# Minibinder design against a bacterial Rrf2 family transcriptional regulator

Target sequence (possibly a single domain of the protein): MNTSSKFVVATHVMVAMAAFKLASGKYRVFKSDFISSSVNTNPVVIRRILGLLRKAGLVVSQTGPEGGSKLAKNPDKITLLEIHDAVEDSCLFHLHYRDPNQECPIGHNIQDALSGVFADAESAIKNVLSKKTLADIARDIMDRSGISKKLAEGFSLEQLRQEFVFQSGKLIEKSLVA

Starting binder: SDEENERTFEALSRLLEELYALRKEFRRAGERSEEIKAMIEDVQLQIMVVIYKGMKRNEDRGDDDQ

A model of the two together, with the target as the first chain:
């Protein structure tokens, strides 16, 4: 695949903006260059995704030299389904992209035979995405980093900085980084 | 406090922006710096700790910022 899913990139962008809200209770304007550097994705792609998210009412834009983007609402109120629908316009499953051979009994009937199965599968996927919020994903990412575990074990920030490096979003003991 | 977290987050974010800009300059010149990479990773660690502490405080209070 020569591109990441727009949904995954959009979710990453939304998590980067949500982190401040979850930590402080306040909304912060983020410059698109900061977002693109933080997400490590081409700035053109980031601006396109922010445009789609804005059209869907998930972010708001602010103009001027202090301008950028901020979340439009609380991360606890933003579902993964909303993010998916903002940036993915097509069906999750595609039937034949050309009409099958109408003179073949299998080709004539295959789309009808599969359409119910695809509808059920799509409904199941949408049901799962509607039950997960942006805040849920942000908490899961924090847990996977290892930081919450070490802090709960009693490490201070200074001990973390002295004993670990933070590589690829995870704490790694300095003794293991050769 | 929320105010300390906000000030710390803002300071770390500004530093990270400067480090990203410096890394971008090195990349345009075809160069890498392990020192810049290490500085970015250290600032990212500090930001994540600030985020965790803020999230934990809000969970303990039962989040009424709706």
């Amino acid at each position: 695949m020569n591109t990441s899913s727009k949904f995954v990139v959009a979710t990453h962008v939304m998590v980067a903006m949500a982190a401040f809200k979850l930590a402080s209770g306040k909304y912060r304007v983020f410059k698109s260059d900061f977002i693109s550097s933080s997400v490590n994705t081409n700035p053109v792609v980031i601006r396109r995704i922010l445009g789609l998210l804005r059209k869907a009412g998930l972010v708001v834009s602010q103009t001027g030299p202090e301008g950028g983007s901020k979340l439009a609402k609380n991360p606890d109120k933003i579902t993964l389904l909303e993010i998916h629908d903002a940036v993915e316009d097509s069906c999750l499953f595609h039937l034949h992209y050309r009409d099958p051979n109408q003179e073949c009994p299998i080709g004539h009937n295959i789309q009808d035979a599969l359409s119910g199965v695809f509808a059920d599968a799509e409904s199941a996927i949408k049901n799962v995405l509607s039950k997960k919020t942006l805040a849920d994903i942000a908490r899961d990412i924090m847990d996977r980093s290892g930081i919450s575990k070490k802090l709960a074990e009693g490490f201070s920030l200074e001990q973390l900085r002295q004993e670990f490096v933070f590589q690829s979003g995870k704490l790694i003991e300095k003794s293991l980084v050769a | 406090s929320d105010e300390e977290n906000e000030r710390t987050f803002e300071a770390l974010s500004r530093l990270l922006e400067e480090l990203y800009a410096l890394r971008k300059e090195f990349r345009r010149a075809g160069e890498r710096s392990e020192e810049i990479k290490a500085m970015i990773e250290d600032v990212q660690l500090q930001i994540m700790v600030v985020i965790y502490k803020g999230m934990k405080r809000n969970e303990d209070r039962g989040d009424d910022d709706q």

All structures and binding changes here come from computational prediction rather than laboratory measurement.

## Helix 2 and the binder's tail

Glu41Leu/Met55Arg alters two residues on binder helix 2: Glu41 rests against target Phe166, and Met55 against target Leu22 and Arg139. With these edits, the binder is predicted to grip the target far worse, so the starting design remains the incumbent. The variant cannot be placed on the target reliably. A positive charge beside target Arg139 is a plausible cause, though either edit could contribute.

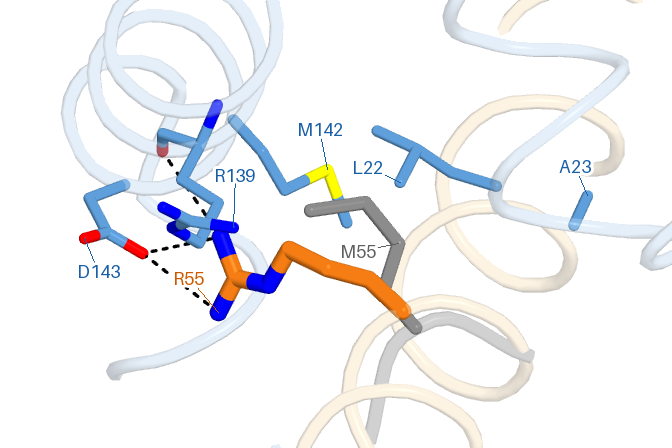
Met55Arg near target Leu22, Arg139 and Met142, with the old side chain in gray, the new one in orange and target residues in blue. In every panel, a dashed line is a polar contact in that particular model; the text goes by what most predictions agree on, which may be fewer bonds.

Asp65Tyr changes a tail residue that forms a salt bridge with target Lys21 and a backbone hydrogen bond to target Asn74. The predicted binding call is no real change, and the incumbent stands. Tyr65 makes backbone hydrogen bonds to both residues and lies against target Ser24 and Gly25, which may offset the lost charge pair.

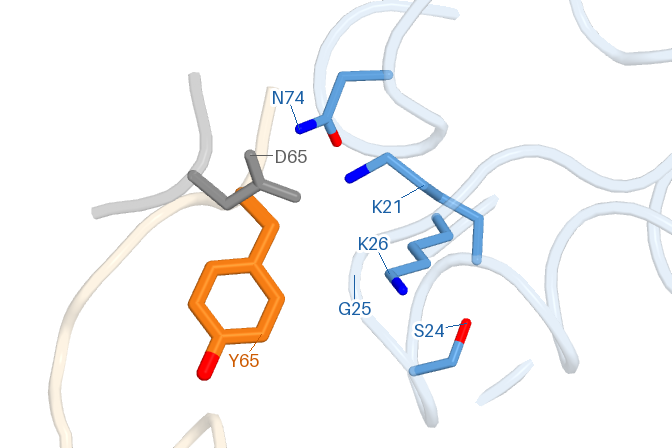
Asp65Tyr beside target Lys21, Ser24, Gly25 and Asn74.

## Helix 1 and the target's Ala19 to Ser38 stretch

Tyr20Phe/Asn58Arg edits both helices. Binder Tyr20 sits against target Phe34, Ser37 and Ser38, while Asn58 hydrogen-bonds to the backbone of target Leu22. All told, this variant is predicted to bind more strongly, and it becomes the incumbent. Binder Phe20 keeps the same neighbors, and Arg58 bonds to the backbone of both target Leu22 and Ala23. Shedding a hydroxyl may make the ring easier to bury, or arginine's reach may help; the effects are not separated.

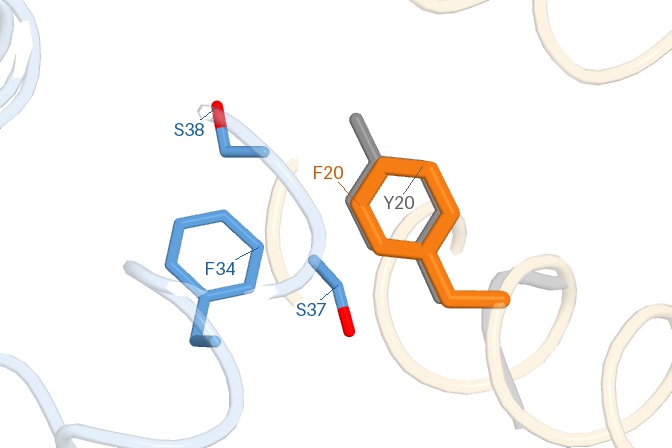
Tyr20Phe against target Phe34, Ser37 and Ser38.

Phe9Tyr/Val49Thr introduces a hydroxyl at two sites. In the incumbent, Phe9 contacts target Ala19, Phe20 and Ala23, and Val49 contacts target Leu157. In this model, the pair appears to leave the binder no better or worse at binding, and it is not kept. Both new residues retain those partners, probably because their shapes change little. Binder Gln66 also gains backbone hydrogen bonds to target Lys21 and Tyr27.

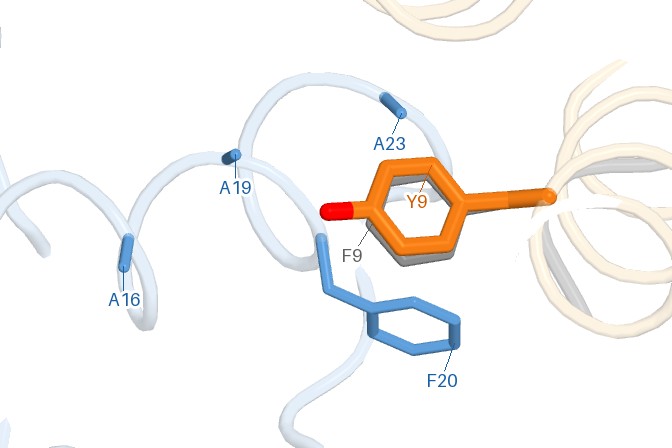
Phe9Tyr among target Ala16, Ala19, Phe20 and Ala23.

Glu6Asp shortens a side chain that leans on target Phe20 and Lys26 and forms a salt bridge with the lysine. The modeled complex suggests that binding is essentially unchanged, so the incumbent stays. Asp6 keeps the bridge but loses the packing, implying that this packing contributes little.

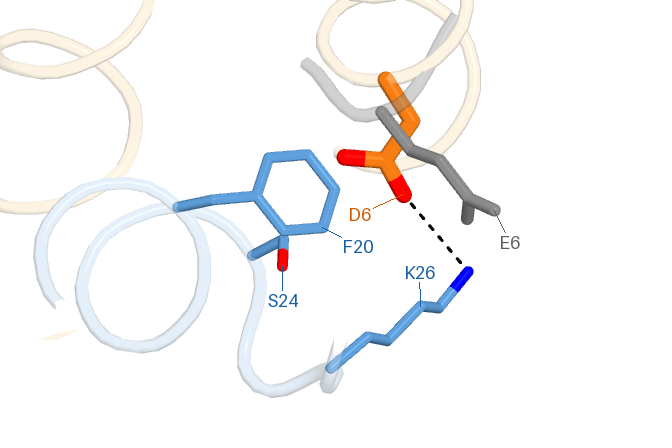
Glu6Asp near target Phe20, Ser24 and Lys26.

Asp2His/Phe9Val replaces Asp2, which touches target Ser24, and the ring lying over target Ala19, Phe20 and Ala23. With these edits, the binder is expected to grip the target worse, and both are dropped. His2 finds no lasting partner, and Val9 reaches only target Phe20. Contacts shift elsewhere too, with binder Glu41 and Gln44 leaving target Phe166. Valine probably covers too little of a patch that either aromatic ring can span, although His2 may share the blame.

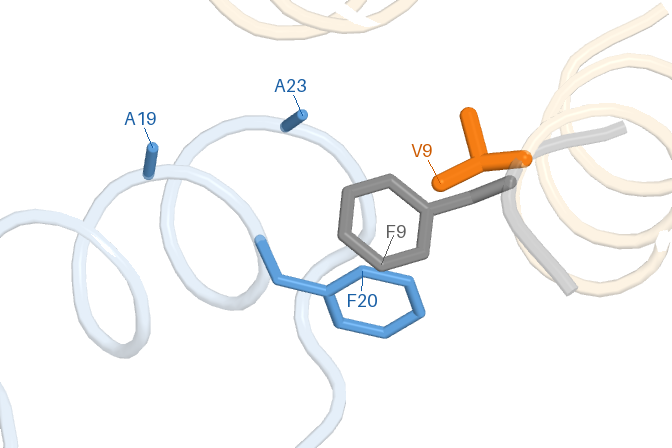
Phe9Val beside target Ala19, Phe20 and Ala23.

## The length of helix 2

Asp42Ser/Met48Glu changes Asp42, the salt-bridge partner of target Arg161, and Met48, which nestles among target Met142, Ile147 and Phe166. The predicted binding call is a large loss, and the incumbent is retained. No dependable bound arrangement emerges. Burying a carboxylate among nonpolar side chains is costly, making Glu48 the likelier culprit, but the Asp42 charge disappears in the same step.

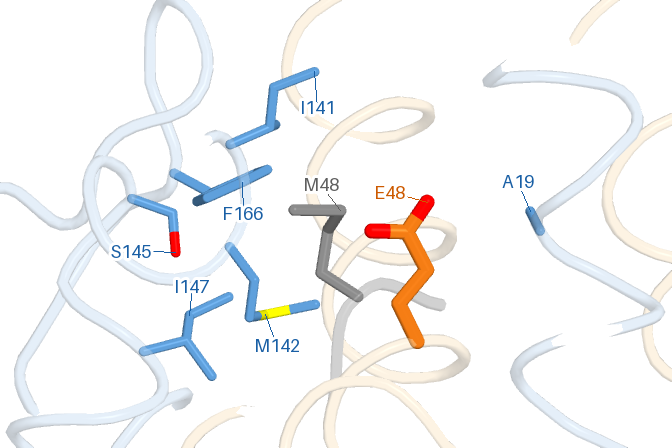
Met48Glu, with the variant laid onto the earlier design's pose, near target Met142, Ile147 and Phe166.

Arg58Leu replaces the residue that hydrogen-bonds to the backbone of target Leu22 and Ala23. All told, the variant is predicted to bind about as well as the incumbent, which keeps Arg58. Leu58 makes a nonpolar contact with target Leu22 instead. The hydrogen bonds therefore seem replaceable, which hints that Tyr20Phe mattered in the earlier gain without proving it.

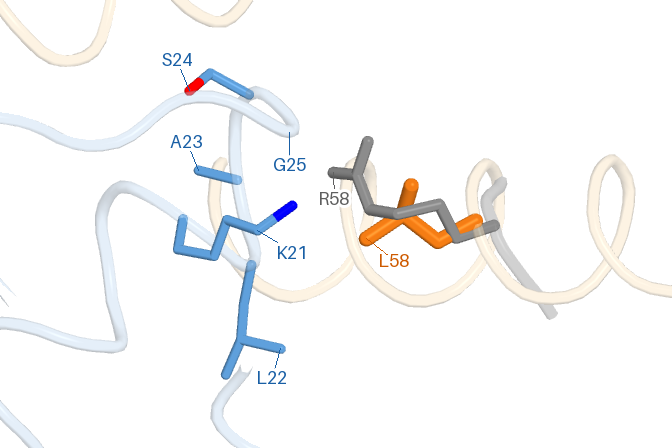
Arg58Leu alongside the target segment from Lys21 to Gly25.

Met55Lys/Asp64Arg adds two positive charges. Met55 lies against target Leu22 and Arg139, whereas Asp64 in the tail has no persistent target partner. In this model, the edits appear to leave the binder worse at binding, and neither is adopted. Arg64 stays unengaged, and Lys55 only grazes target Leu22, Ala23, Arg139 and Met142. As with Met55Arg, the likely problem is a polar, charged group where a nonpolar one fitted, though this is again a double edit.

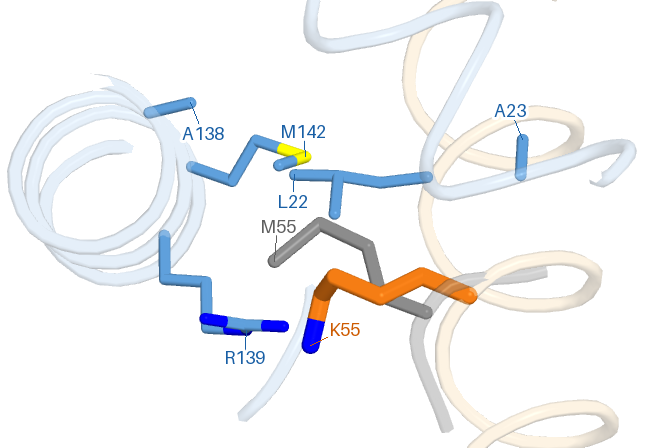
Met55Lys near target Leu22, Ala23, Arg139 and Met142.

Glu41Val/Val50Glu changes Glu41, which contacts target Phe166 and Gln167, and Val50, which just brushes target Ala23. The modeled complex suggests that the pair loosens binding, so it is set aside. Val41 retains only target Phe166, Glu50 has no stable partner, and binder Glu6, Glu10 and Gln44 each lose a packing contact. Valine's low helix propensity or the new charge at position 50 could be responsible.

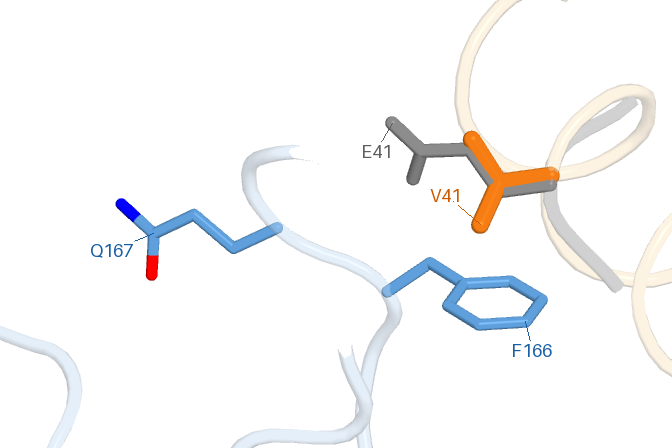
Glu41Val next to target Phe166 and Gln167.

## The target's aromatic surface and polar rim

Phe9Tyr/Ser13Ile edits neighboring turns of helix 1, where Phe9 covers target Ala19, Phe20 and Ala23 and Ser13 makes only glancing contact with target Phe34. With these edits, the binder is predicted to grip the target better, and this variant is the new incumbent. Ile13 now presses against target Phe34, while Tyr9 contacts target Phe20 and Arg28. A larger hydrophobic side chain against the Phe34 ring is an attractive explanation, since Phe9Tyr brought no gain in its earlier pairing, but Ser13Ile is not tested alone.

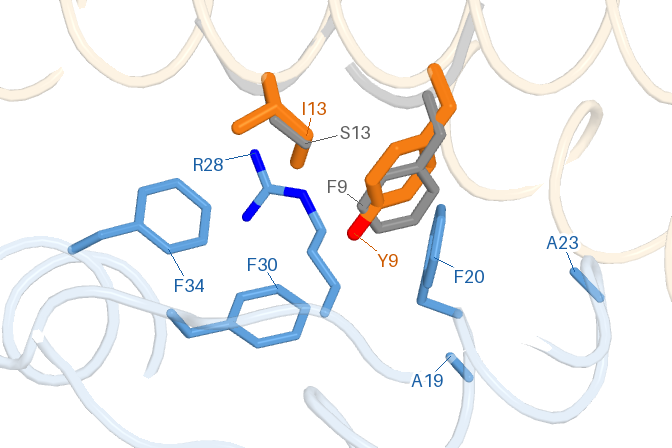
Phe9Tyr/Ser13Ile with target Phe20, Arg28, Phe30 and Phe34.

Glu59Trp/Asp65Asn removes two acids. Glu59 pairs with target Arg139, and Asp65 pairs with target Lys21 and makes a backbone hydrogen bond to target Asn74. The computed binding call is no appreciable change, leaving the incumbent in place. Trp59 finds no consistent contact, and Asn65 only skims target Asn74. Both salt bridges seem dispensable, perhaps because water competes well for charges at an interface's edge.

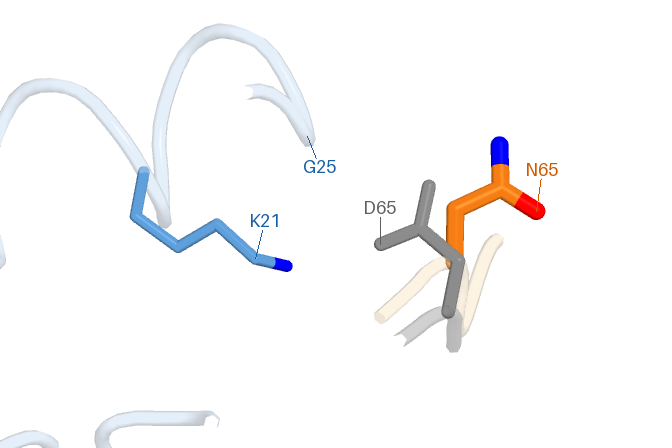
Asp65Asn near target Lys21 and Gly25.

Asp42Glu/Arg58Ile lengthens the acid paired with target Arg161 and replaces Arg58, which here bonds to the target Leu22 backbone and lies along target Ala23, Ser24 and Gly25. All told, the variant is predicted to bind much more weakly and is discarded. Glu42 switches to target Lys174, and Ile58 touches only target Ala23 and Ser24. On helix 1, Tyr9 leaves target Arg28, and Arg23 and Arg27 lose hydrogen bonds to target Ser37 and Asn40. The binder may have shifted as a whole; because leucine was tolerated at 58, losing the arginine is unlikely to be the full explanation.

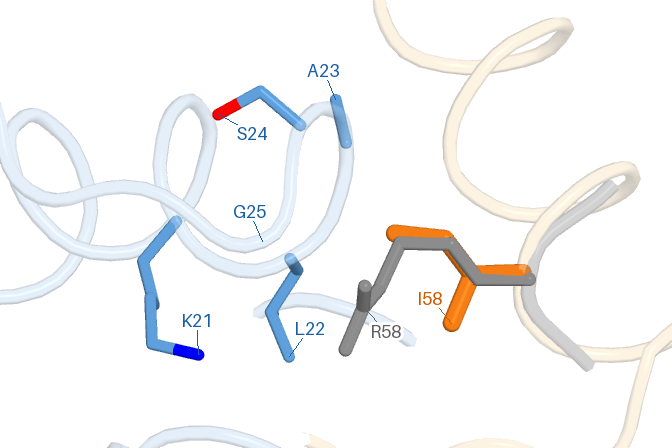
Arg58Ile beside the target segment from Lys21 to Gly25.

Glu6Ala trims a residue that now touches target Ser24 and Lys26 and forms a salt bridge with the latter. In this model, the edit appears to leave the binder better at binding, and the variant takes over as incumbent. Ala6 makes only faint contact with target Phe20 and Ser24. Nearby, binder Asp2 gains contact with target Ser24, Asn5 bonds to the target Ala23 backbone, and Tyr9 trades target Arg28 for Ala19. Since aspartate made no difference here, a small, uncharged, helix-favoring residue may be what lets this end of the helix settle.

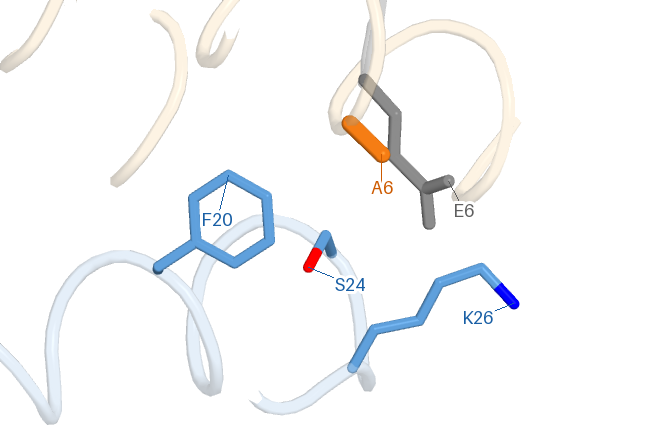
Glu6Ala near target Phe20, Ser24 and Lys26.

## Helix 2 at target Phe166 and Arg139

Glu41Met/Leu45Ser changes Glu41, beside target Phe166 and Gln167, and Leu45, which is surrounded by target Ile147, Leu160, Arg161, Phe166 and Leu171. The modeled complex suggests that binding hardly changes, and the incumbent holds. Both new residues contact target Val165, and Ser45 hydrogen-bonds to the target Phe166 backbone. The bridge between binder Asp42 and target Arg161 disappears, while binder Glu17 gains one with target Arg28. Rearrangement may compensate, but the contacts do not fully explain why losing so well-enclosed a leucine costs so little.

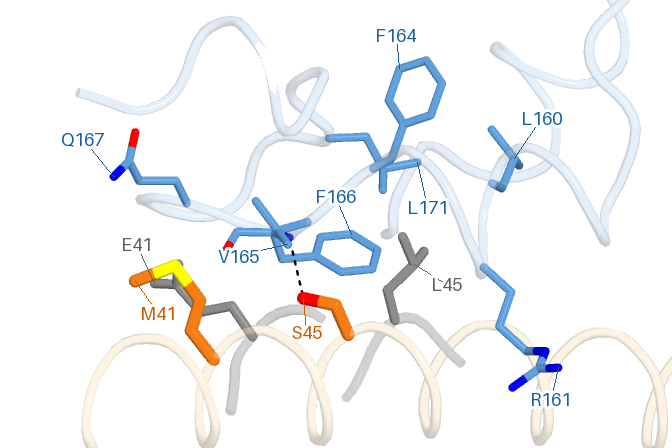
Glu41Met/Leu45Ser with target Leu160, Arg161, Val165, Phe166 and Leu171.

Met55His alters a single residue, which in the incumbent lies against target Arg139. With this edit, the binder is predicted to grip the target far worse, so methionine stays. His55 contacts target Leu22 instead, and binder Ile13 loses target Phe20 and Arg28. This variant isolates position 55 as sensitive. Together with the arginine and lysine variants, it suggests a need for a flexible, nonpolar side chain that can lie along the aliphatic part of target Arg139.

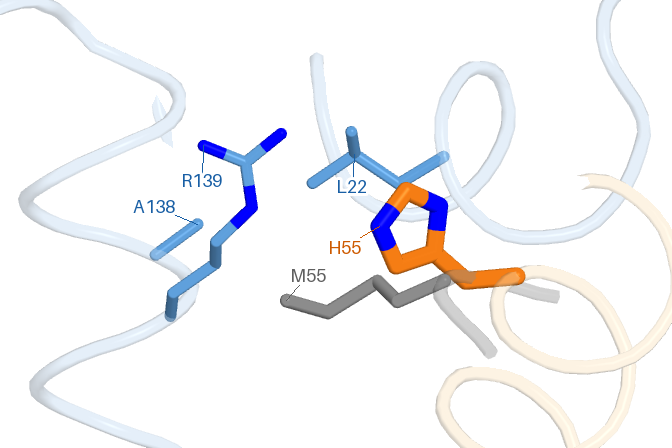
Met55His near target Leu22, Ala138 and Arg139.

## The edges of helix 1

Asp2Gln/Arg23Leu replaces binder Asp2, which touches target Ser24, and binder Arg23, which only grazes target Ser37. The predicted binding call is about even, and the edits are not kept. Gln2 disengages, while Leu23 settles against target Ser37. Binder Thr8 picks up target Ala23 and Ser24 as Asn5 and Tyr9 give up contacts nearby, so gains and losses may cancel.

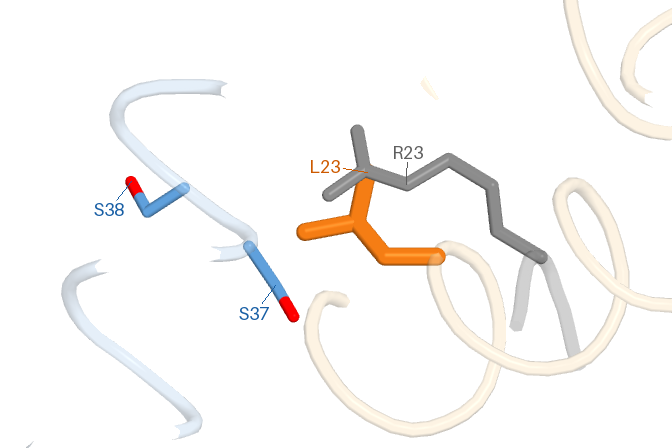
Arg23Leu, with the old binder laid onto the new pose, beside target Ser37 and Ser38.

Glu10Asp shortens the acid that forms a salt bridge with target Arg28. All told, this variant is expected to bind much like the incumbent and does not replace it. Asp10 preserves the bridge, and binder Ile13 gains contact with target Phe30. The arginine is probably flexible enough to meet either acid.

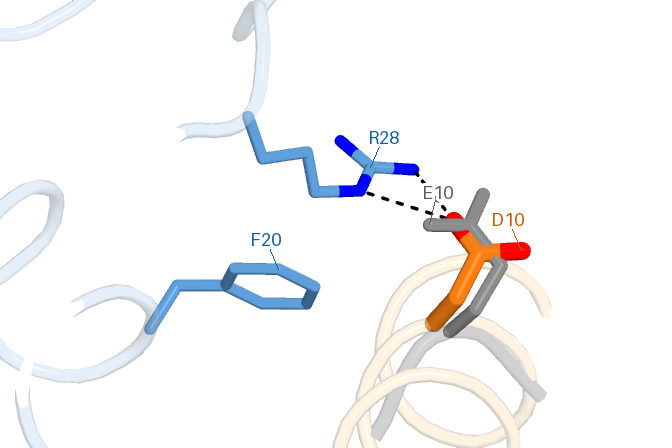
Glu10Asp near target Phe20 and Arg28.

## What this target wants from a binder

The best design carries Glu6Ala/Phe9Tyr/Ser13Ile/Tyr20Phe/Asn58Arg. It is predicted to bind far better than the starting design, with a confidently modeled interface.

Final binder: SDEENARTYEALIRLLEELFALRKEFRRAGERSEEIKAMIEDVQLQIMVVIYKGMKRREDRGDDDQ

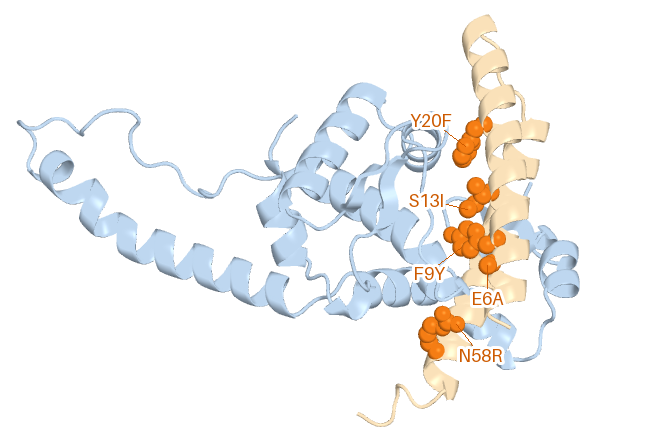
The whole final complex, with the target in pale blue, the binder in pale orange and side chains that differ from the start as orange spheres.

On binder helix 1, the predictions favor a nonpolar stripe: an aromatic ring at 9 over target Ala19, Phe20 and Ala23, with Ile13, Leu16 and Phe20 gathered around target Phe34. Alanine is preferred to either acid at position 6, the only gain traced to a single edit.

On helix 2, they favor keeping Met55 against target Arg139 and, less conclusively, Met48 among target Met142, Ile147 and Phe166. Binder Ile51 and Tyr52 also contact target Met142 but are untested. Leu45 and Val49 extend this nonpolar face, yet each accepts a small polar replacement in one paired variant.

The predictions are more permissive at the rim, where the salt bridges from binder positions 59 and 65 can go, either acid serves at 10, and leucine can stand in at 58. They argue most clearly against histidine at 55. From paired edits, they also caution against positive charge at 55, an acid at 48, valine at 9, and the combinations Asp42Glu/Arg58Ile and Glu41Val/Val50Glu.